# An antibody Fv against a THUMP domain

The target is the THUMP domain of a probable tRNA sulfurtransferase from *Halobacterium salinarum*.

Target sequence: GRAADAAADTFGVVSASPAVSVAPDLDAISDALAAAARAHYDGGAFAVDARRAGTHDFDSHDVNRVGGDAVWAAVEDDFQPVVDLDDPDITFFVEVRDAEAFVFLTH

Starting Fv, numbered sequentially along each chain: VH: QVQLVQSGAEVKKPGASVKVSCKASGYTFTDYGMHWVRQAPGQGLEWMGYIKANNGNTKYHQNFKDRVTMTRDTSISTAYMELSRLRSDDTAVYYCARTDSDRDDDFWFKYWGQGTTVTVSS VL: DIVMSQSPSSLSASVGDRVTITCKSSQSLLDSKRKLNYLAWYQQKPGKSPKLLIYWAFLRDSGVPDRFSGSGSGTDFTLTISSLQPEDFATYYCQQAYDGATFGQGTKLEIK

Co-folded model of the target and the binder:
Amino acid sequence: GRAADAAADTFGVVSASPAVSVAPDLDAISDALAAAARAHYDGGAFAVDARRAGTHDFDSHDVNRVGGDAVWAAVEDDFQPVVDLDDPDITFFVEVRDAEAFVFLTH
Amino acid sequence: QVQLVQSGAEVKKPGASVKVSCKASGYTFTDYGMHWVRQAPGQGLEWMGYIKANNGNTKYHQNFKDRVTMTRDTSISTAYMELSRLRSDDTAVYYCARTDSDRDDDFWFKYWGQGTTVTVSS
Amino acid sequence: DIVMSQSPSSLSASVGDRVTITCKSSQSLLDSKRKLNYLAWYQQKPGKSPKLLIYWAFLRDSGVPDRFSGSGSGTDFTLTISSLQPEDFATYYCQQAYDGATFGQGTKLEIK
Repeated sequence: GRAADAAADTFGVVSASPAVSVAPDLDAISDALAAAARAHYDGGAFAVDARRAGTHDFDSHDVNRVGGDAVWAAVEDDFQPVVDLDDPDITFFVEVRDAEAFVFLTH
Repeated sequence: QVQLVQSGAEVKKPGASVKVSCKASGYTFTDYGMHWVRQAPGQGLEWMGYIKANNGNTKYHQNFKDRVTMTRDTSISTAYMELSRLRSDDTAVYYCARTDSDRDDDFWFKYWGQGTTVTVSS
Repeated sequence: DIVMSQSPSSLSASVGDRVTITCKSSQSLLDSKRKLNYLAWYQQKPGKSPKLLIYWAFLRDSGVPDRFSGSGSGTDFTLTISSLQPEDFATYYCQQAYDGATFGQGTKLEIK
């Protein structure tokens, strides 16, 4: 939770959640990001930061844009979300591979 | 299937140069950077630098920058590393290694050539 | 250069053992914006090229068995093999990717 995250962030200490594996397509990645946001976003600034290995009909920029929209939509009813690529409070990472994608977060 | 196939072993005298090739297949060569890493006998791994395949831009580790030249030929998907003014302590296995993703900040070396043994002796 | 120091330099262990290898960097590998550590682990068997095991300090590459795990942050990192298998006897290297690339000196894991 938030208290655990704050303790992990003290003096440069950070934590990451366990990775969630999904199909390597934008719809599955967006659904995973929305679920991660509902579970872990608690306000503040966020970023989506994707890395793509392999061959796909989309690139990491597409994931960042579409994924960011998914996070925003998932939390906007309960929060006033803010995107900050330079100094986010929480980052949703996406690792896209040939046969799977991983969604994880840091805070 | 990504493959990196390097040129064969070389025996050189001190003061000579060696040029090692690394032919890539199984991926779009210009999407990735190519790095060179060497390993002296019984020693660990030493990063030498990289070349971006799409534009030829290079970054060399300071220990090699006055003697190494990295180039590539995109028409045959091949990267080259040339090391000049060879010394006996340049005896090593030289590897080419490709980054895992196409991002500029990706220094995770997922794919490696088989290595090229360069022996420098008088 | 960022210096990477591994411990131990070598160790002997039996199949089934839990093995821990540590890696220390001369400066923090934590990206303050991404809150990820630029640290990887590689396995190398004699006469073979290195094999990427773990990156971002904790994330296993595709096809790497789940007995391999990575942890740590900042300057102190650990590779753990939870139940050693015969194919795991090799030399292991950590590698920073924060500024260029620098490898640790290696840890040789031998059969007891």

Structures and outcomes alike are computed rather than measured, with each mutation's effect inferred from how a predictive model rates the interface.

## CDR-H3 and CDR-L1

Heavy-chain S101→D + W108→Y leaves the modelled interaction about the same, so the starting design remains the incumbent. Aspartate replaces serine's hydrogen bond to target R51 with a salt bridge, but neighboring heavy-chain D100 loses its own bridge to that arginine, suggesting an even trade. Either aromatic residue at position 108 only grazes target R51.

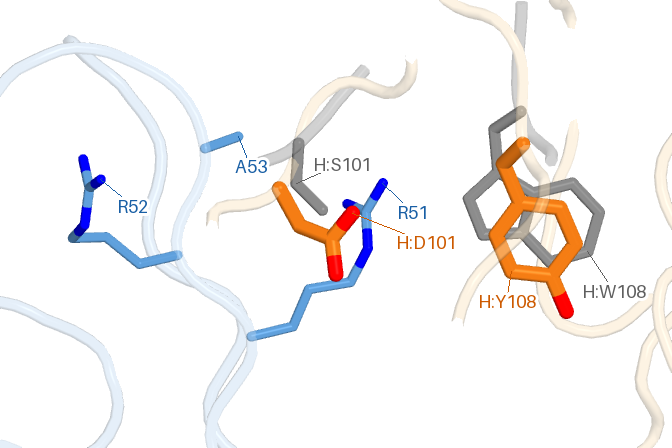
Heavy-chain S101→D + W108→Y near target R51, R52 and A53, with old side chains gray, new ones orange and target residues blue. Dashes in these pictures mark polar contacts in a single prediction; the text counts only contacts that most of the models share.

Light-chain K35→T + L36→M is computed to be slightly favorable and becomes the incumbent. Threonine keeps lysine's contact with target V14 and exchanges target H107 for T106, while methionine retains target F93 but loses T106. Light-chain W56 also reaches target F93. This repacking may explain the small gain, which cannot be assigned to either mutation alone.

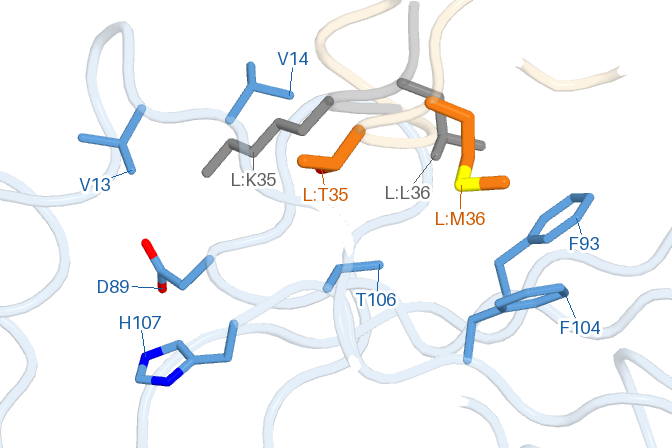
Light-chain K35→T + L36→M among target V14, F93, F104, T106 and H107.

## Around target D49, R52 and E95

Heavy-chain D102→T + light-chain W56→N is predicted to destabilize the complex severely. The aspartate forms a salt bridge with target R52 and hydrogen-bonds to target S60; the tryptophan lies against target R51 and F93 and hydrogen-bonds to target E95. The variant removes both a charge and a broad ring, and no reliable binding arrangement emerges.

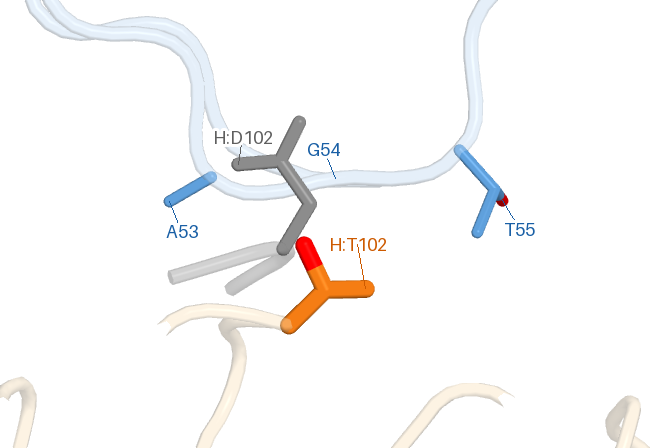
Heavy-chain D102→T near target A53, G54 and T55, with the old binder overlaid on the new pose.

With light-chain R34→K + Y55→K, the modelled interaction gets much weaker. The arginine pairs with target D49 and rests on F93, while the framework tyrosine hydrogen-bonds to target E95 and R97. Lysine offers neither a flat guanidinium group nor a phenolic ring. Positive charge may be an insufficient substitute, although the pose is too uncertain to show what is lost.

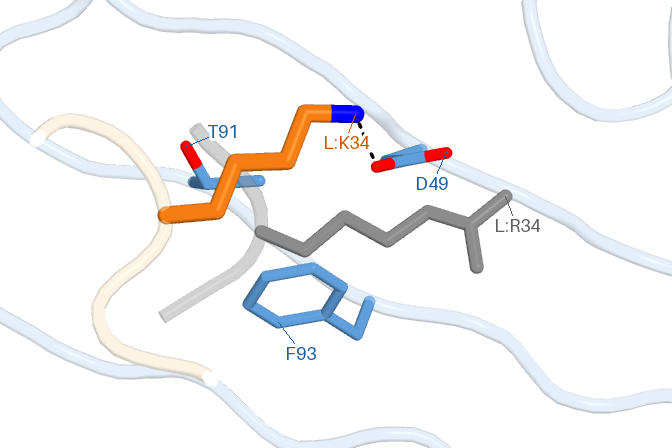
Light-chain R34→K beside target D49, T91 and F93.

Light-chain W56→Y + L59→K is far inferior by the score and cannot be placed reliably. Tyrosine shrinks the ring that meets target R51 and F93, and lysine introduces charge where leucine contacts target E95 and F102. Disrupted packing is a plausible cause, despite the chance for lysine to pair with the glutamate.

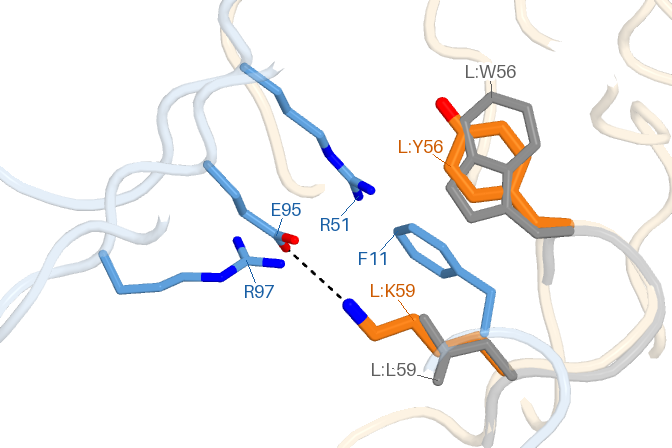
Light-chain W56→Y + L59→K near target F11, R51, E95 and R97, with the old binder overlaid on the new pose.

Heavy-chain R103→S + light-chain R34→F is expected to reduce affinity sharply. Both arginines form salt bridges with target D49, and the heavy-chain one also hydrogen-bonds to the backbone of target A50. Neither replacement can balance the carboxylate's charge, which may be why the binding geometry becomes uncertain.

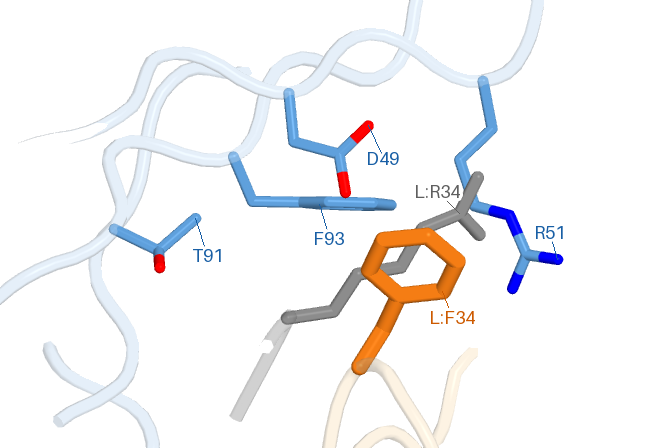
Light-chain R34→F near target D49, R51, T91 and F93.

## CDR-H2 and CDR-L3

Heavy-chain N54→S + light-chain D99→S is computed to be roughly neutral, and the incumbent stays. Neither position touches the target consistently, before or after. Contacts change elsewhere, including loss of the bridge between light-chain R34 and target D49, with little net effect.

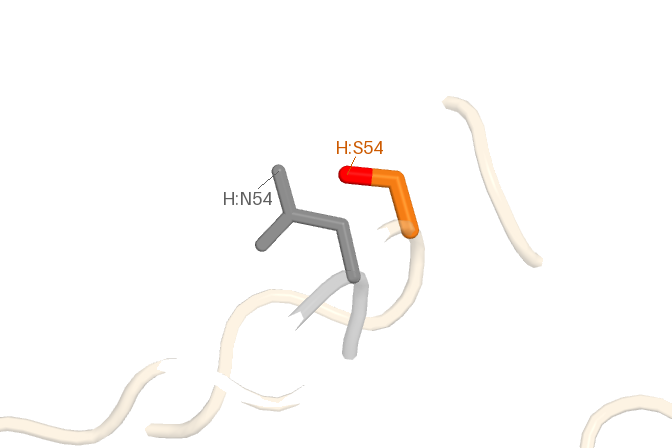
Heavy-chain N54→S, with no target residue close enough to draw.

## The target's R51–G54 segment and V14 patch

Heavy-chain S101→N + light-chain T35→K is predicted to destabilize the complex. The pose shifts: position 101 moves from target R51 to R52 and A53, and position 35 from target V14 and T106 to A4 and H107. Heavy-chain R103 and light-chain R34 both approach target R51, so repulsion among positive charges may contribute.

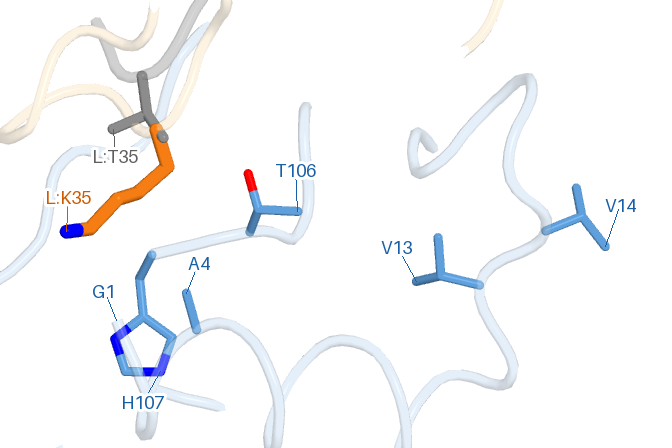
Light-chain T35→K near target A4, V14, T106 and H107.

Heavy-chain D102→Q + light-chain T35→V is computed to be strongly unfavorable, with no dependable pose. Glutamine is longer than aspartate and lacks the charge that pairs with target R52. Valine keeps roughly threonine's shape beside target V14 and T106. Chemistry therefore casts more suspicion on glutamine, though the mutations are not tested separately.

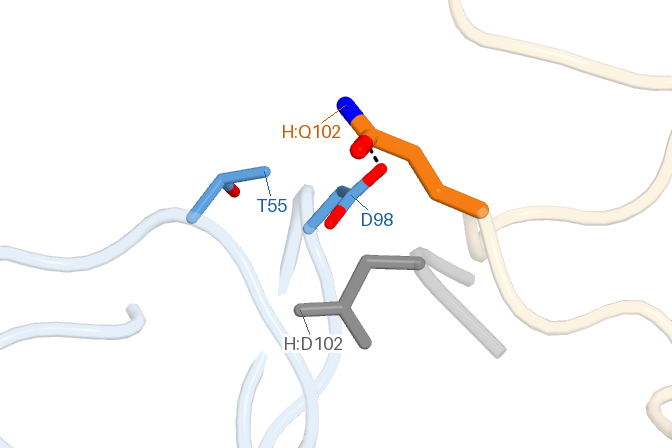
Heavy-chain D102→Q near target T55 and D98, with the old binder overlaid on the new pose.

For heavy-chain R103→E + light-chain R60→L, a large reduction in affinity is expected. Glutamate reverses the charge facing target D49, probably turning attraction into repulsion. Light-chain R60 hydrogen-bonds to target R97 through its backbone, which leucine could in principle preserve, but the variant's placement is too doubtful to tell.

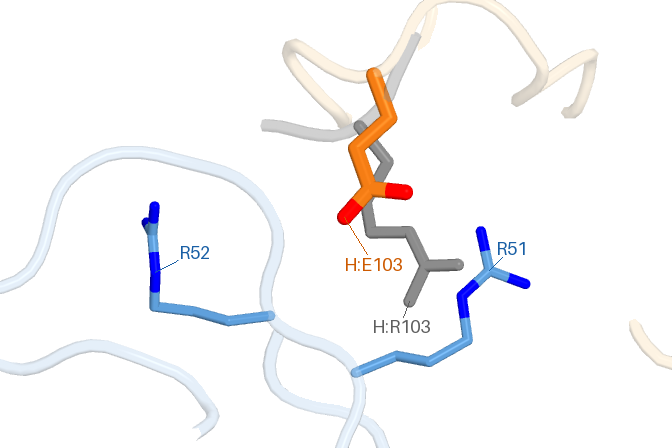
Heavy-chain R103→E near target R51 and R52, with the old binder overlaid on the new pose.

Heavy-chain D100→H + light-chain T35→K is predicted to stabilize the complex and becomes the incumbent. Histidine gives up aspartate's contacts with target A53 and G54 and only brushes the surface. Lysine keeps target V14 and T106 and adds H107. The pose shifts, and heavy-chain D31 gains a salt bridge to target R52. The benefit may come from this repositioning, since the same lysine mutation appears in an unfavorable variant above.

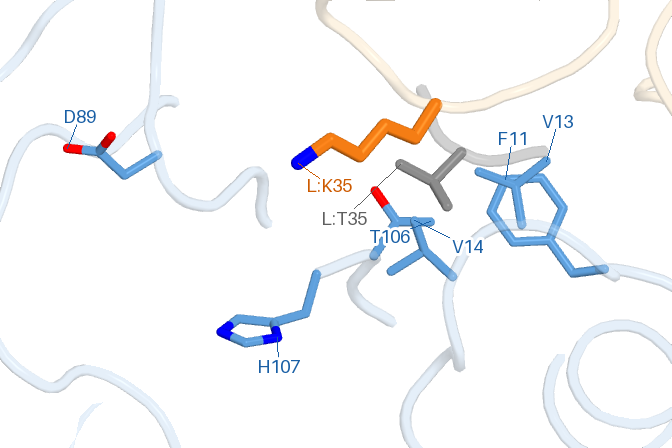
Light-chain T35→K among target F11, V14, T106 and H107.

## CDR-H3 and the target's F93 patch

With heavy-chain H100→R + light-chain M36→L, the modelled interaction gets weaker. Arginine bridges to target E95 but sits near the like-charged target R97, and heavy-chain D106 loses its bridge to target R51. Leucine keeps target F93 and T106 without methionine's reach to F11 and F104. These costs may outweigh the new salt bridge.

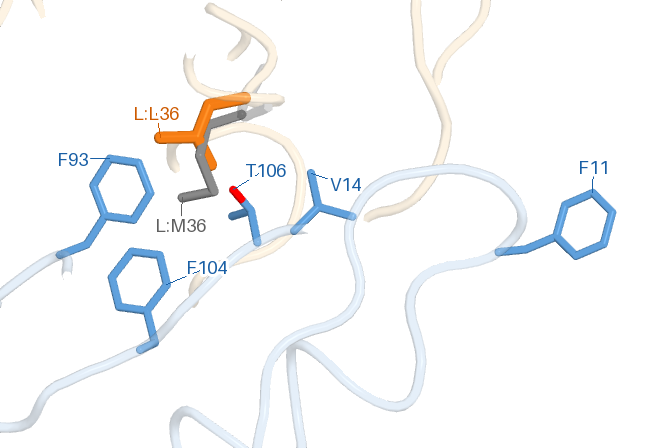
Light-chain M36→L near target F11, V14, F93, F104 and T106.

Heavy-chain D102→Y + light-chain N37→M is greatly inferior by the score and yields no trustworthy pose. The asparagine has no lasting target contact, whereas the aspartate engages both the side chains and backbones of target R52 and S60. A bulky, neutral tyrosine probably cannot reproduce that network, though methionine could also disturb its own loop.

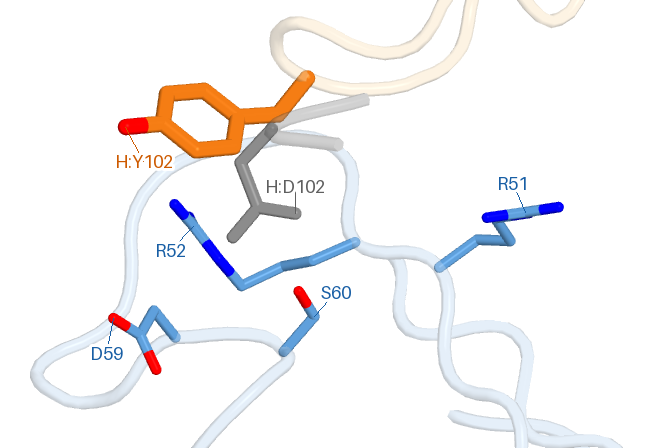
Heavy-chain D102→Y beside target R51, R52, D59 and S60.

Heavy-chain S101→G + R103→S is computed to be unfavorable. Glycine loses contact with target R51; the new serine still touches that residue but forfeits arginine's bonds to target D49 and A50. As the pose shifts, heavy-chain D31 loses its bridge to target R52. The penalty is milder than when heavy-chain R103→S accompanies light-chain R34→F, suggesting a role for the light-chain arginine, although the backgrounds differ.

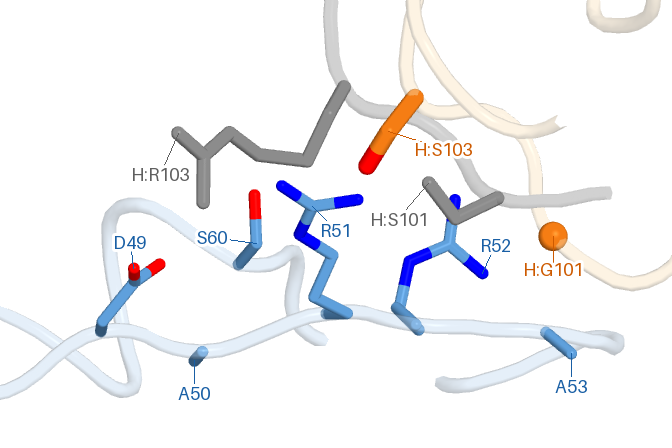
Heavy-chain S101→G + R103→S near target D49, A50, R51, R52 and A53.

Heavy-chain A53→P + light-chain M36→L is expected to enhance affinity slightly and becomes the incumbent. Neither alanine nor proline makes a persistent target contact. Leucine again gives up target F11 and F104, while heavy-chain S101 gains a hydrogen bond to target R51. Proline might stiffen CDR-H2, but the contacts do not clearly explain the gain.

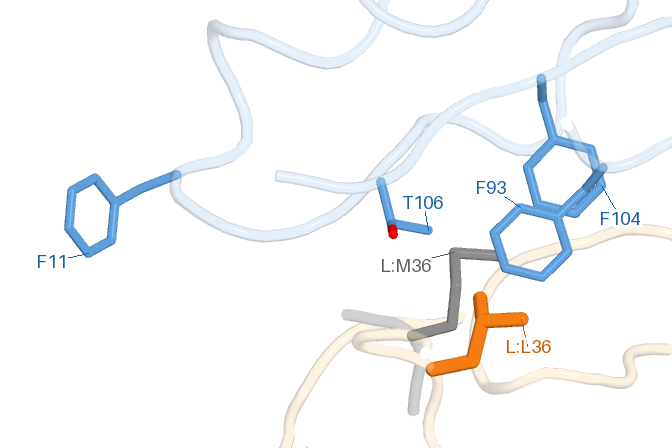
Light-chain M36→L beside target F11, F93, F104 and T106.

## The whole interface

The best design overall is this incumbent: VH: QVQLVQSGAEVKKPGASVKVSCKASGYTFTDYGMHWVRQAPGQGLEWMGYIKPNNGNTKYHQNFKDRVTMTRDTSISTAYMELSRLRSDDTAVYYCARTHSDRDDDFWFKYWGQGTTVTVSS VL: DIVMSQSPSSLSASVGDRVTITCKSSQSLLDSKRKLNYLAWYQQKPGKSPKLLIYWAFLRDSGVPDRFSGSGSGTDFTLTISSLQPEDFATYYCQQAYDGATFGQGTKLEIK

It is far superior to the start by the score, and its interface is predicted with confidence. Light-chain positions 35 and 36 have reverted, leaving only heavy-chain A53→P + D100→H. Neither new residue holds a steady target contact, so their joint benefit is probably indirect.

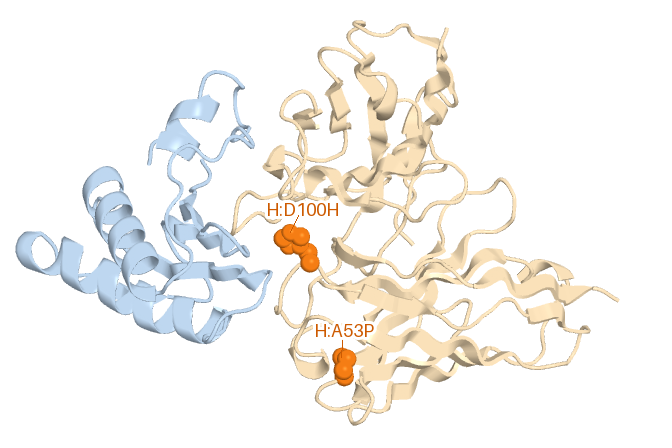
The final complex, with the target pale blue, the binder pale orange and side chains that differ from the start as orange spheres.

The predictions favor a binder that matches the mixed charges of the target's D49–R52 strand. Heavy-chain D102 supplies a short acid for target R52 and S60, supported by heavy-chain D31 at target R52 and heavy-chain S101 and D106 at target R51. Arginines at heavy-chain 103 and light-chain 34 complement target D49.

Alongside these charges, the predictions favor rings and nonpolar side chains. Light-chain Y55 hydrogen-bonds to target E95 and R97, and light-chain W56 lies against target R51. Light-chain L36, F58 and L59 together cover target V14, F93, F102 and F104. There is some latitude at light-chain 35 (lysine or threonine) and 36 (leucine or methionine).

The changes to avoid are replacing heavy-chain D102, removing or reversing the charge of heavy-chain R103, substituting light-chain R34, shrinking light-chain W56, and placing lysine at light-chain 55 or 59. Because every variant carries a pair of mutations, each of these preferences remains an inference.